Researcher: The target is a bacterial gamma carbonic anhydrase family protein: MENVKRRLQTEPIVGKRVFIADSADIIGEVELADDSSVWFNVVLRGDVEKITIGRCSNVQDGTVVHTTLNKYPTIIGNYVTVGHNAMLHGCTIKDNVLIGIGAIVLDNAVVGENSIVAAGALIPPGKEFPPNSLLMGSPAKVAKTLTEDDIKGIKDYADRYIKYKELYLSEGYKRS

The starting nanobody, numbered sequentially along its chain, is: EVQLVESGGGLVQAGGSLRLSCVASGIDIDGHALAWYRQPPGNERDWVATIEGPFRFYADSVKGRFTVSRDNAKNTLYLQMNSLEPEDTATYYCWDNLANIWGQGTLVTVSS

Backbone model:
Amino acid sequence: MENVKRRLQTEPIVGKRVFIADSADIIGEVELADDSSVWFNVVLRGDVEKITIGRCSNVQDGTVVHTTLNKYPTIIGNYVTVGHNAMLHGCTIKDNVLIGIGAIVLDNAVVGENSIVAAGALIPPGKEFPPNSLLMGSPAKVAKTLTEDDIKGIKDYADRYIKYKELYLSEGYKRS
Amino acid sequence: EVQLVESGGGLVQAGGSLRLSCVASGIDIDGHALAWYRQPPGNERDWVATIEGPFRFYADSVKGRFTVSRDNAKNTLYLQMNSLEPEDTATYYCWDNLANIWGQGTLVTVSS
């Protein structure tokens, strides 16, 4: 409980050129590296363990990121795209991964670099998936090894969100 | 009611072409991961193709011959099947991973 009390009073560490939407909730021990973005109605709750989000990664609208008390932080690498309404709980997402809309990634799971978790897929607790994988289903399985062109496509998706968040930062936006 | 309905199956000679359609109702498929699977007679259901955003993925056995596409305005997923072989004979299903729903299937028979 002492670490939870400490984290409740901890401000997030926010890098350069980070976009955080007005409706996002960021609580506790949370690190957002340079050029990352956190979109509307996202919850990053780093109270019971830490959350780290790498450079140039984006966490899209409605996604919830939580952790497991004294066991599992949630660690998101660089150039990761986390689609709308995903659930990431106590997991590790390596670099250049696309987490599809509504996907669920559970405790102590590892998604290897350059992979795609299809929209709606469920990554079971403790499951470690190799890099360069298309992961589909509930529970997810490796459907295919991704090609170099697929992997470039994942990076392009993350790069597009860097451009989007730059536009939000430079132009602002109206809310109704 | 949320439904996926496949159509376009039939009997075709080897080397021929078919286009399958999967019309969604009760949900909007924009942004979803949509897939085609097939079940050959007496066998397990095999993955064929997936479309998600700009990505299109194909099983090695169909790469270069099949093309997956979607028309979001018509809420429809397509599978263009060219250079059909007898081994492509199967019931073809569409599947929406996010909604976790399957269509009823459409039978494709490729005669030699």

Modeller: All structures and outcomes here are computed, not measured in experiments.

Researcher: The first trial is T50K+F55I+F57W+L98F. Binder T50 touches target M136, F55 and F57 flank target I116, and binder L98 meets target I101. Does this help or harm predicted binding?

Modeller: It harms it. No reliable pose emerges, and the four effects can't be separated.

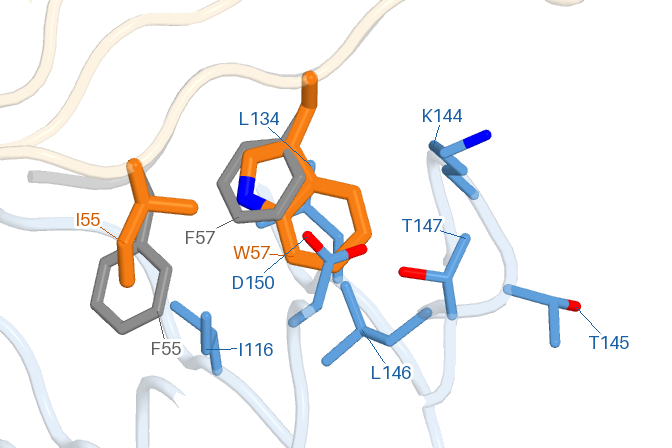
F57W and F55I are overlaid on the earlier pose near target I116, L134 and D150, with old side chains gray, new ones orange and target residues blue. The close-ups each come from a single predicted structure, whose polar contacts are dashed; the discussion ignores those that don't recur across predictions.

Researcher: In CDR2, F55 rests against target L98, I116, G153 and I154. Is F55Q worth pursuing?

Modeller: No, it is predicted to bind worse, and its placement is uncertain. Polar glutamine probably suits this greasy patch between strands and helix poorly.

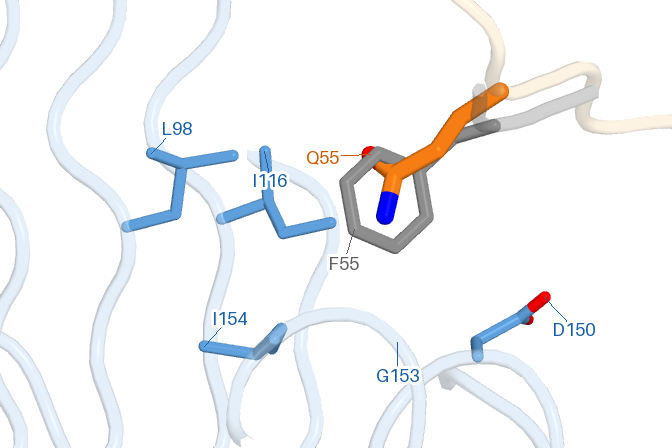
F55Q is shown beside target L98, I116 and I154.

Researcher: Binder E52 and N97 hydrogen-bond to the target's A119 backbone, while binder F57 and L98 cover target I116 and I101, respectively. Which way does binding move with E52G+F57N+N97T+L98E?

Modeller: Downward in the prediction, with no dependable pose. Losing two hydrophobic side chains may contribute.

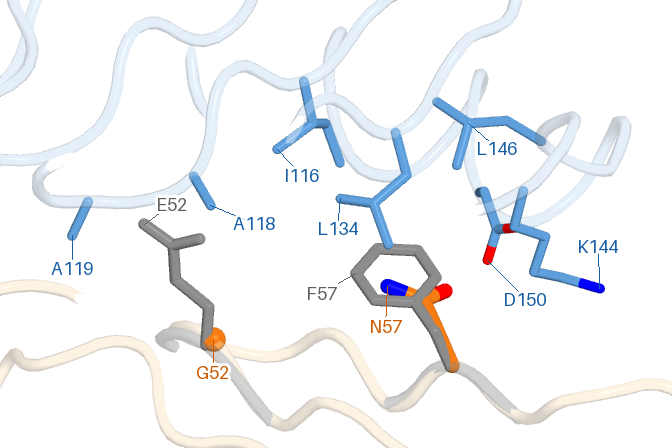
F57N and E52G are overlaid on the earlier pose near target I116, A119 and L134.

Researcher: A33, in CDR1, and E52 both touch target A118 and A119. Is A33S+E52L predicted to bind more strongly?

Modeller: No, it appears weaker. Without a trustworthy pose, I can only suggest that a hydroxyl or a branched side chain fits poorly against those alanines.

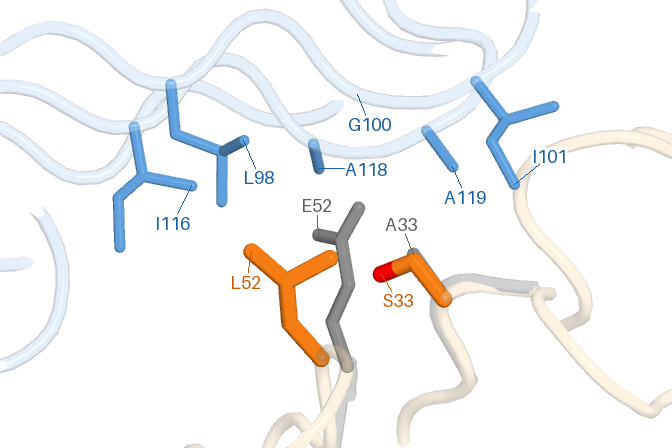
E52L and A33S are overlaid on the earlier pose near target A118 and A119.

Researcher: E52L+N97Q replaces both side chains that bond to the target's A119 backbone. Tell me plainly whether it helps or harms.

Modeller: It harms predicted binding and leaves the pose unresolved. E52L is common to two losses, but neither isolates it.

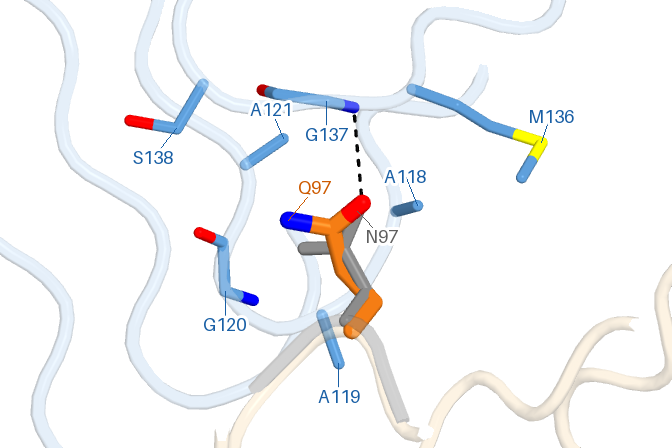
N97Q is shown beside target A119, M136 and G137.

Researcher: Is A33W, enlarging the alanine against target A118 and A119, worth pursuing?

Modeller: No, modelled binding is worse. There is no convincing pose, probably because tryptophan needs more room than this target loop leaves.

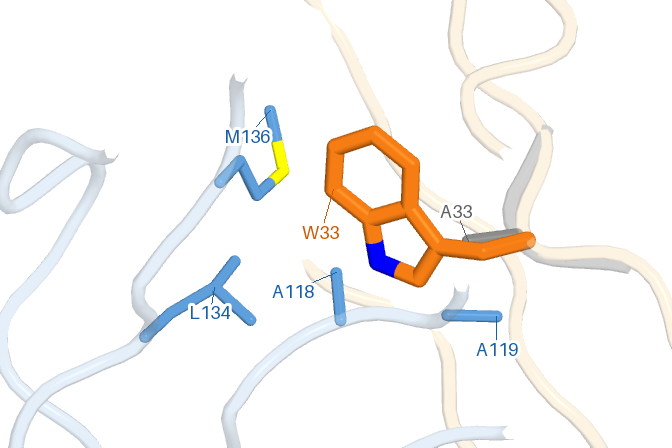
A33W is overlaid on the earlier pose near target A118, A119 and M136.

Researcher: E52 contacts target A118 and A119, and F57 lies against target I116, L134, K144, L146 and D150. Where does E52M+F57W take binding?

Modeller: Sharply upward in the prediction, and this becomes the working design. M52 still touches both alanines but gives up the backbone hydrogen bond. W57 keeps phenylalanine's contacts, and its ring NH bonds to target D150. That bond and the removal of a partly buried charge could both contribute.

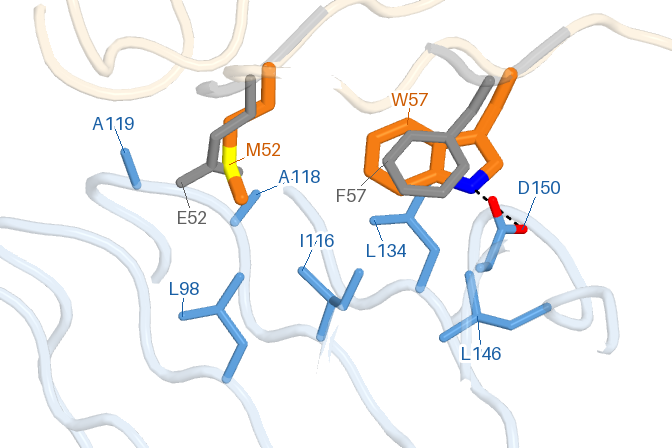
F57W and E52M are shown with target A118, A119, L134 and D150.

Researcher: Binder G53 grazes target Y157, and F55's patch now includes target D150 and Y157. Is G53K+F55W predicted to bind more strongly?

Modeller: No, more weakly. K53's backbone bonds to target Y157 and W55 bonds to the target's D150 backbone, but M52 loses target A119. The added bulk may shift the loop, outweighing the new bonds.

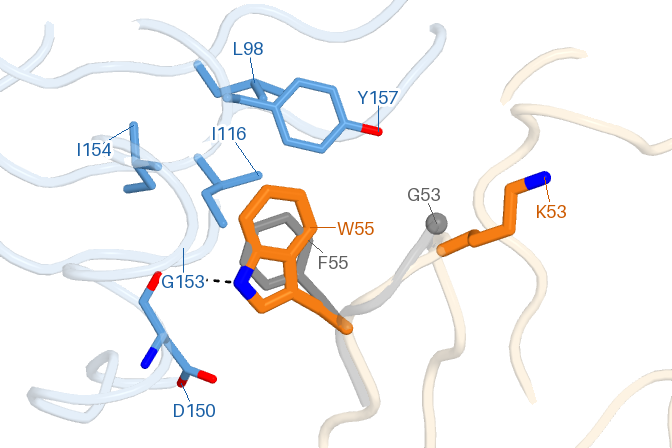
F55W and G53K are shown with target I116, D150 and Y157.

Researcher: Binder Y58 makes a backbone hydrogen bond to target K144. Does Y58D help or harm?

Modeller: It helps predicted binding and joins the working design. The same bond remains, so contacts don't explain the gain. Aspartate's negative charge may complement the lysine.

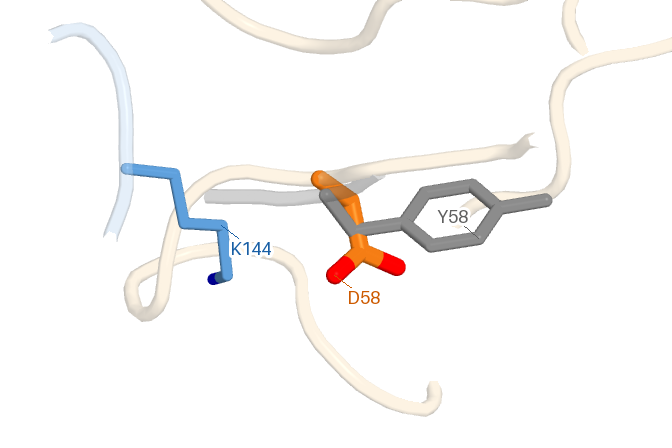
Y58D is shown beside target K144.

Researcher: In CDR3, N97 hydrogen-bonds to the backbone of target A119 and G137. Is N97M worth pursuing?

Modeller: Not for predicted binding, which is about unchanged, so N97 stays. M97 meets target M136 and binder W47 gains target A143, while binder M52 and L98 lose target A119. New packing may offset the lost bonds and contacts.

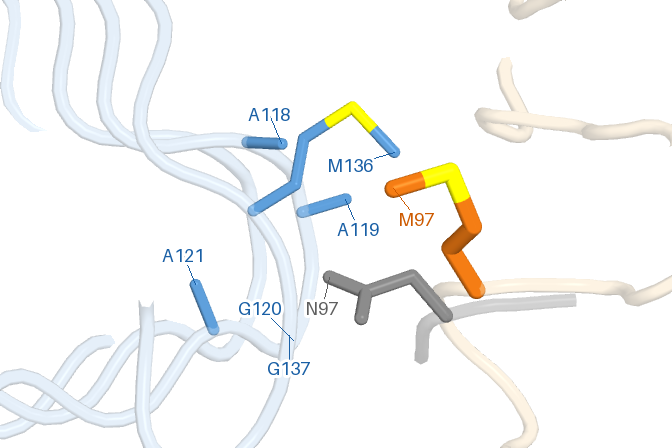
N97M is shown with target A119, M136 and G137.

Researcher: Binder G53 and F55 sit by target Y157, and W95 and N97 contact target G137. Which direction does binding move with G53N+F55Y+W95Y+N97S?

Modeller: Steeply downward, as modelled. With four mutations and no reliable pose, the cause stays open.

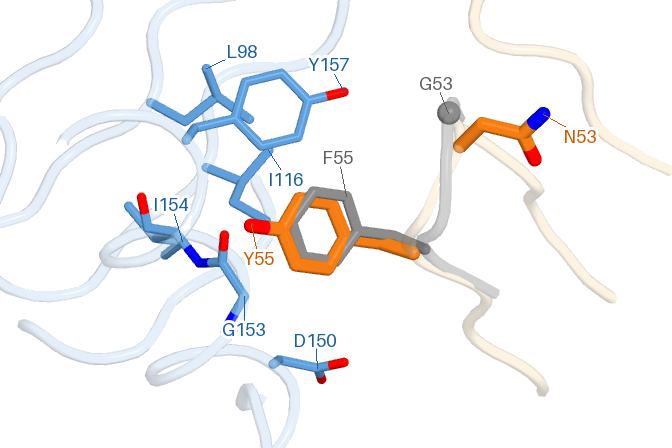
F55Y and G53N are overlaid on the earlier pose near target I116, I154 and Y157.

Researcher: A33 now only brushes target A118 and A119. Is A33R predicted to bind more strongly?

Modeller: No, far more weakly, without a settled pose. As with tryptophan, crowding seems likely, here with a charge to bury too.

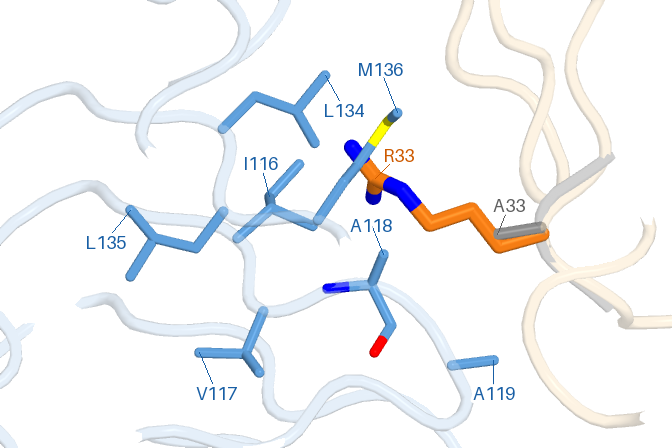
A33R is overlaid on the earlier pose near target A118, L134 and M136.

Researcher: N97L replaces the amide that bonds to target A119 and G137. Plainly, does it help or harm?

Modeller: Neither, really, in the prediction, so the working design stands. L97 touches target A119, while binder M52 and L98 lose it and other contacts shift. Again, nonpolar packing seems able to replace those hydrogen bonds.

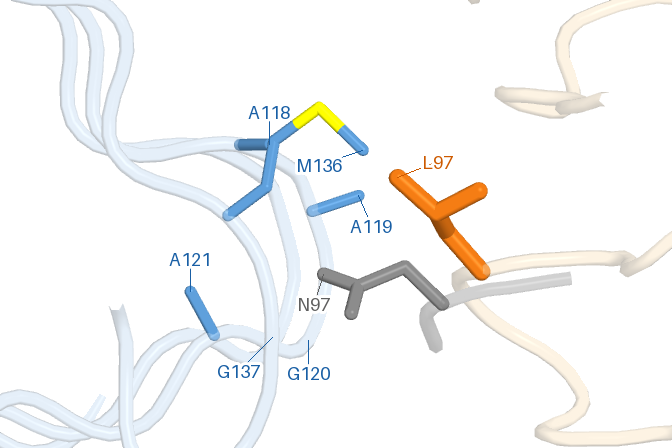
N97L is shown with target A119, M136 and G137.

Researcher: G53 skims target Y157, while W57 covers target I116, L134 and L146 and bonds to target D150. Is G53V+W57Y worth pursuing?

Modeller: No, computed binding is far worse, with no credible pose. Tyrosine may not reproduce tryptophan's fit, or valine may strain the loop.

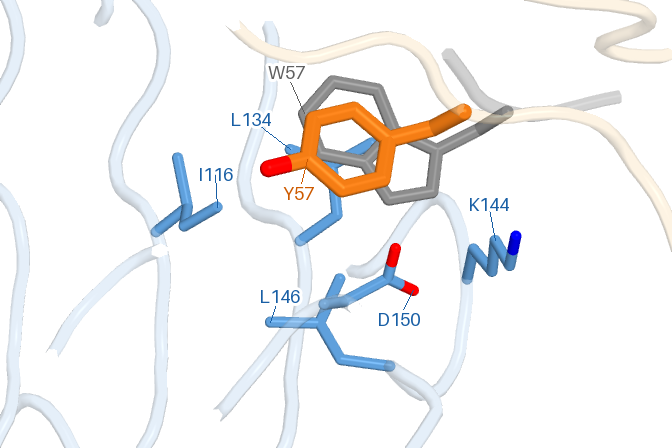
W57Y is shown with target I116, L134, L146 and D150.

Researcher: A33G removes the methyl group lightly touching target A118 and A119. Which way does binding go?

Modeller: Downward, by prediction. G33 still grazes target A119, but N97 loses its bond to target G137, and binder L98 loses target A119 and G120. Alanine may help hold the neighbouring CDR3 in place.

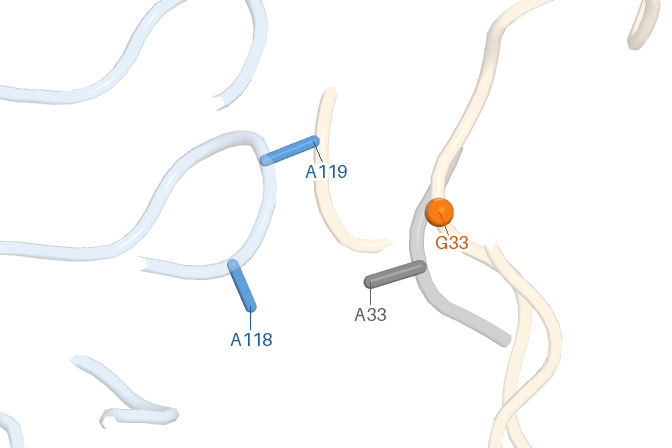
A33G is shown beside target A118 and A119.

Researcher: In CDR1, H32 brushes target I101 and A119, while F55 occupies the patch around target I116 and I154. Is H32R+F55E predicted to bind more strongly?

Modeller: No, it appears far weaker and can't be placed reliably. A charge in that hydrophobic patch is probably costly, consistent with F55Q, though H32R may contribute.

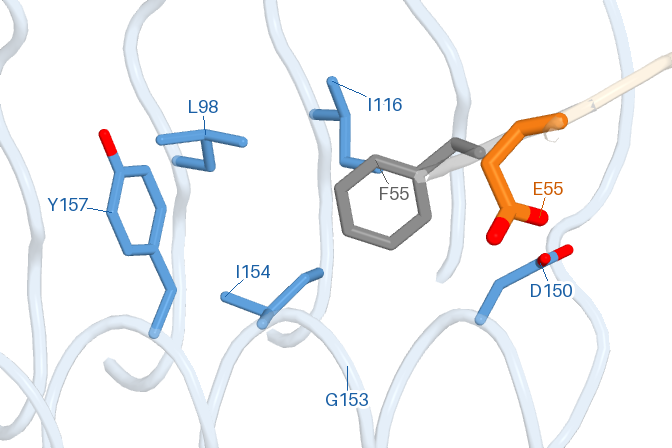
F55E is shown with target L98, I116, D150 and I154.

Researcher: Binder T50 touches target M136, G53 grazes target Y157, W95 rests on target G137, and N97 bonds to target A119 and G137. Does T50A+G53F+W95Y+N97M help or harm?

Modeller: It helps predicted binding and becomes the working design. A50 and M97 touch the target only lightly, and F53 and Y95 make no lasting contact. Binder W47 trades target K144 for A143, M52 trades target A119 for target L98, and F55 loses target Y157. The binder may settle differently, but these contacts don't clearly explain the gain.

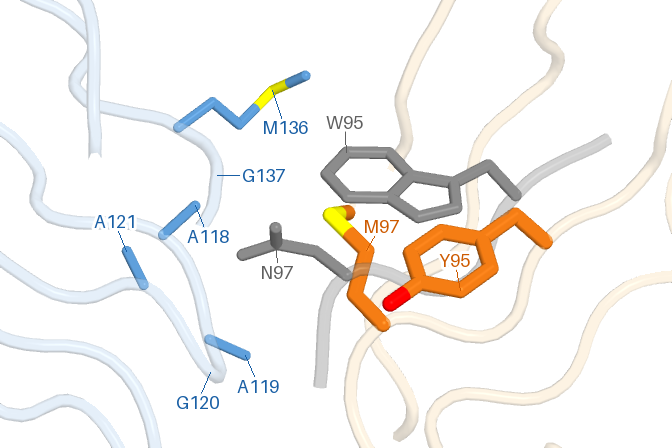
N97M and W95Y are shown with target A119, G120, M136 and G137.

Researcher: Which design is best overall?

Modeller: The one carrying T50A+E52M+G53F+F57W+Y58D+W95Y+N97M, with a confidently modelled interface and far better predicted binding than the start: EVQLVESGGGLVQAGGSLRLSCVASGIDIDGHALAWYRQPPGNERDWVAAIMFPFRWDADSVKGRFTVSRDNAKNTLYLQMNSLEPEDTATYYCYDMLANIWGQGTLVTVSS

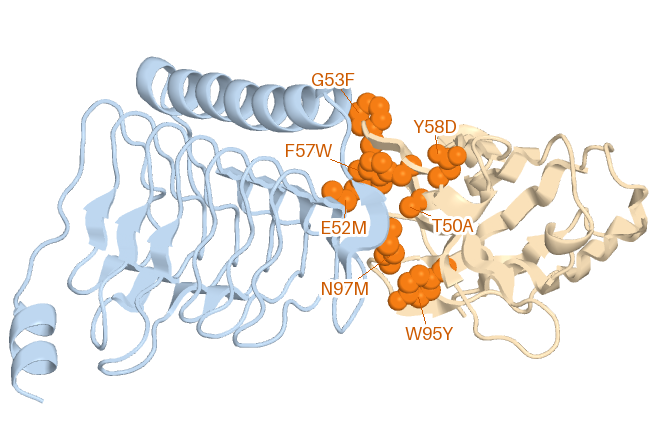
The final complex shows the target in pale blue, the binder in pale orange and the mutated side chains as orange spheres.

Researcher: What does this target want from a binder?

Modeller: The predictions favor a hydrophobic CDR2 face: M52 against target L98 and A118, F55 between the target's strands and helix, and W57 covering target I116, L134 and L146 while bonding to D150. They also favor acidic residues near target K144, where binder D58 makes a backbone hydrogen bond and D60 a salt bridge. Framework W47 covers target M136 and A143, and binder L98 meets target I101.

Binder position 97 accepts asparagine, methionine or leucine, while A50, F53 and Y95 are supported only together with M97. The predictions favor keeping alanine at binder position 33, avoiding both bulk and glycine, and keeping polar or charged replacements away from position 55.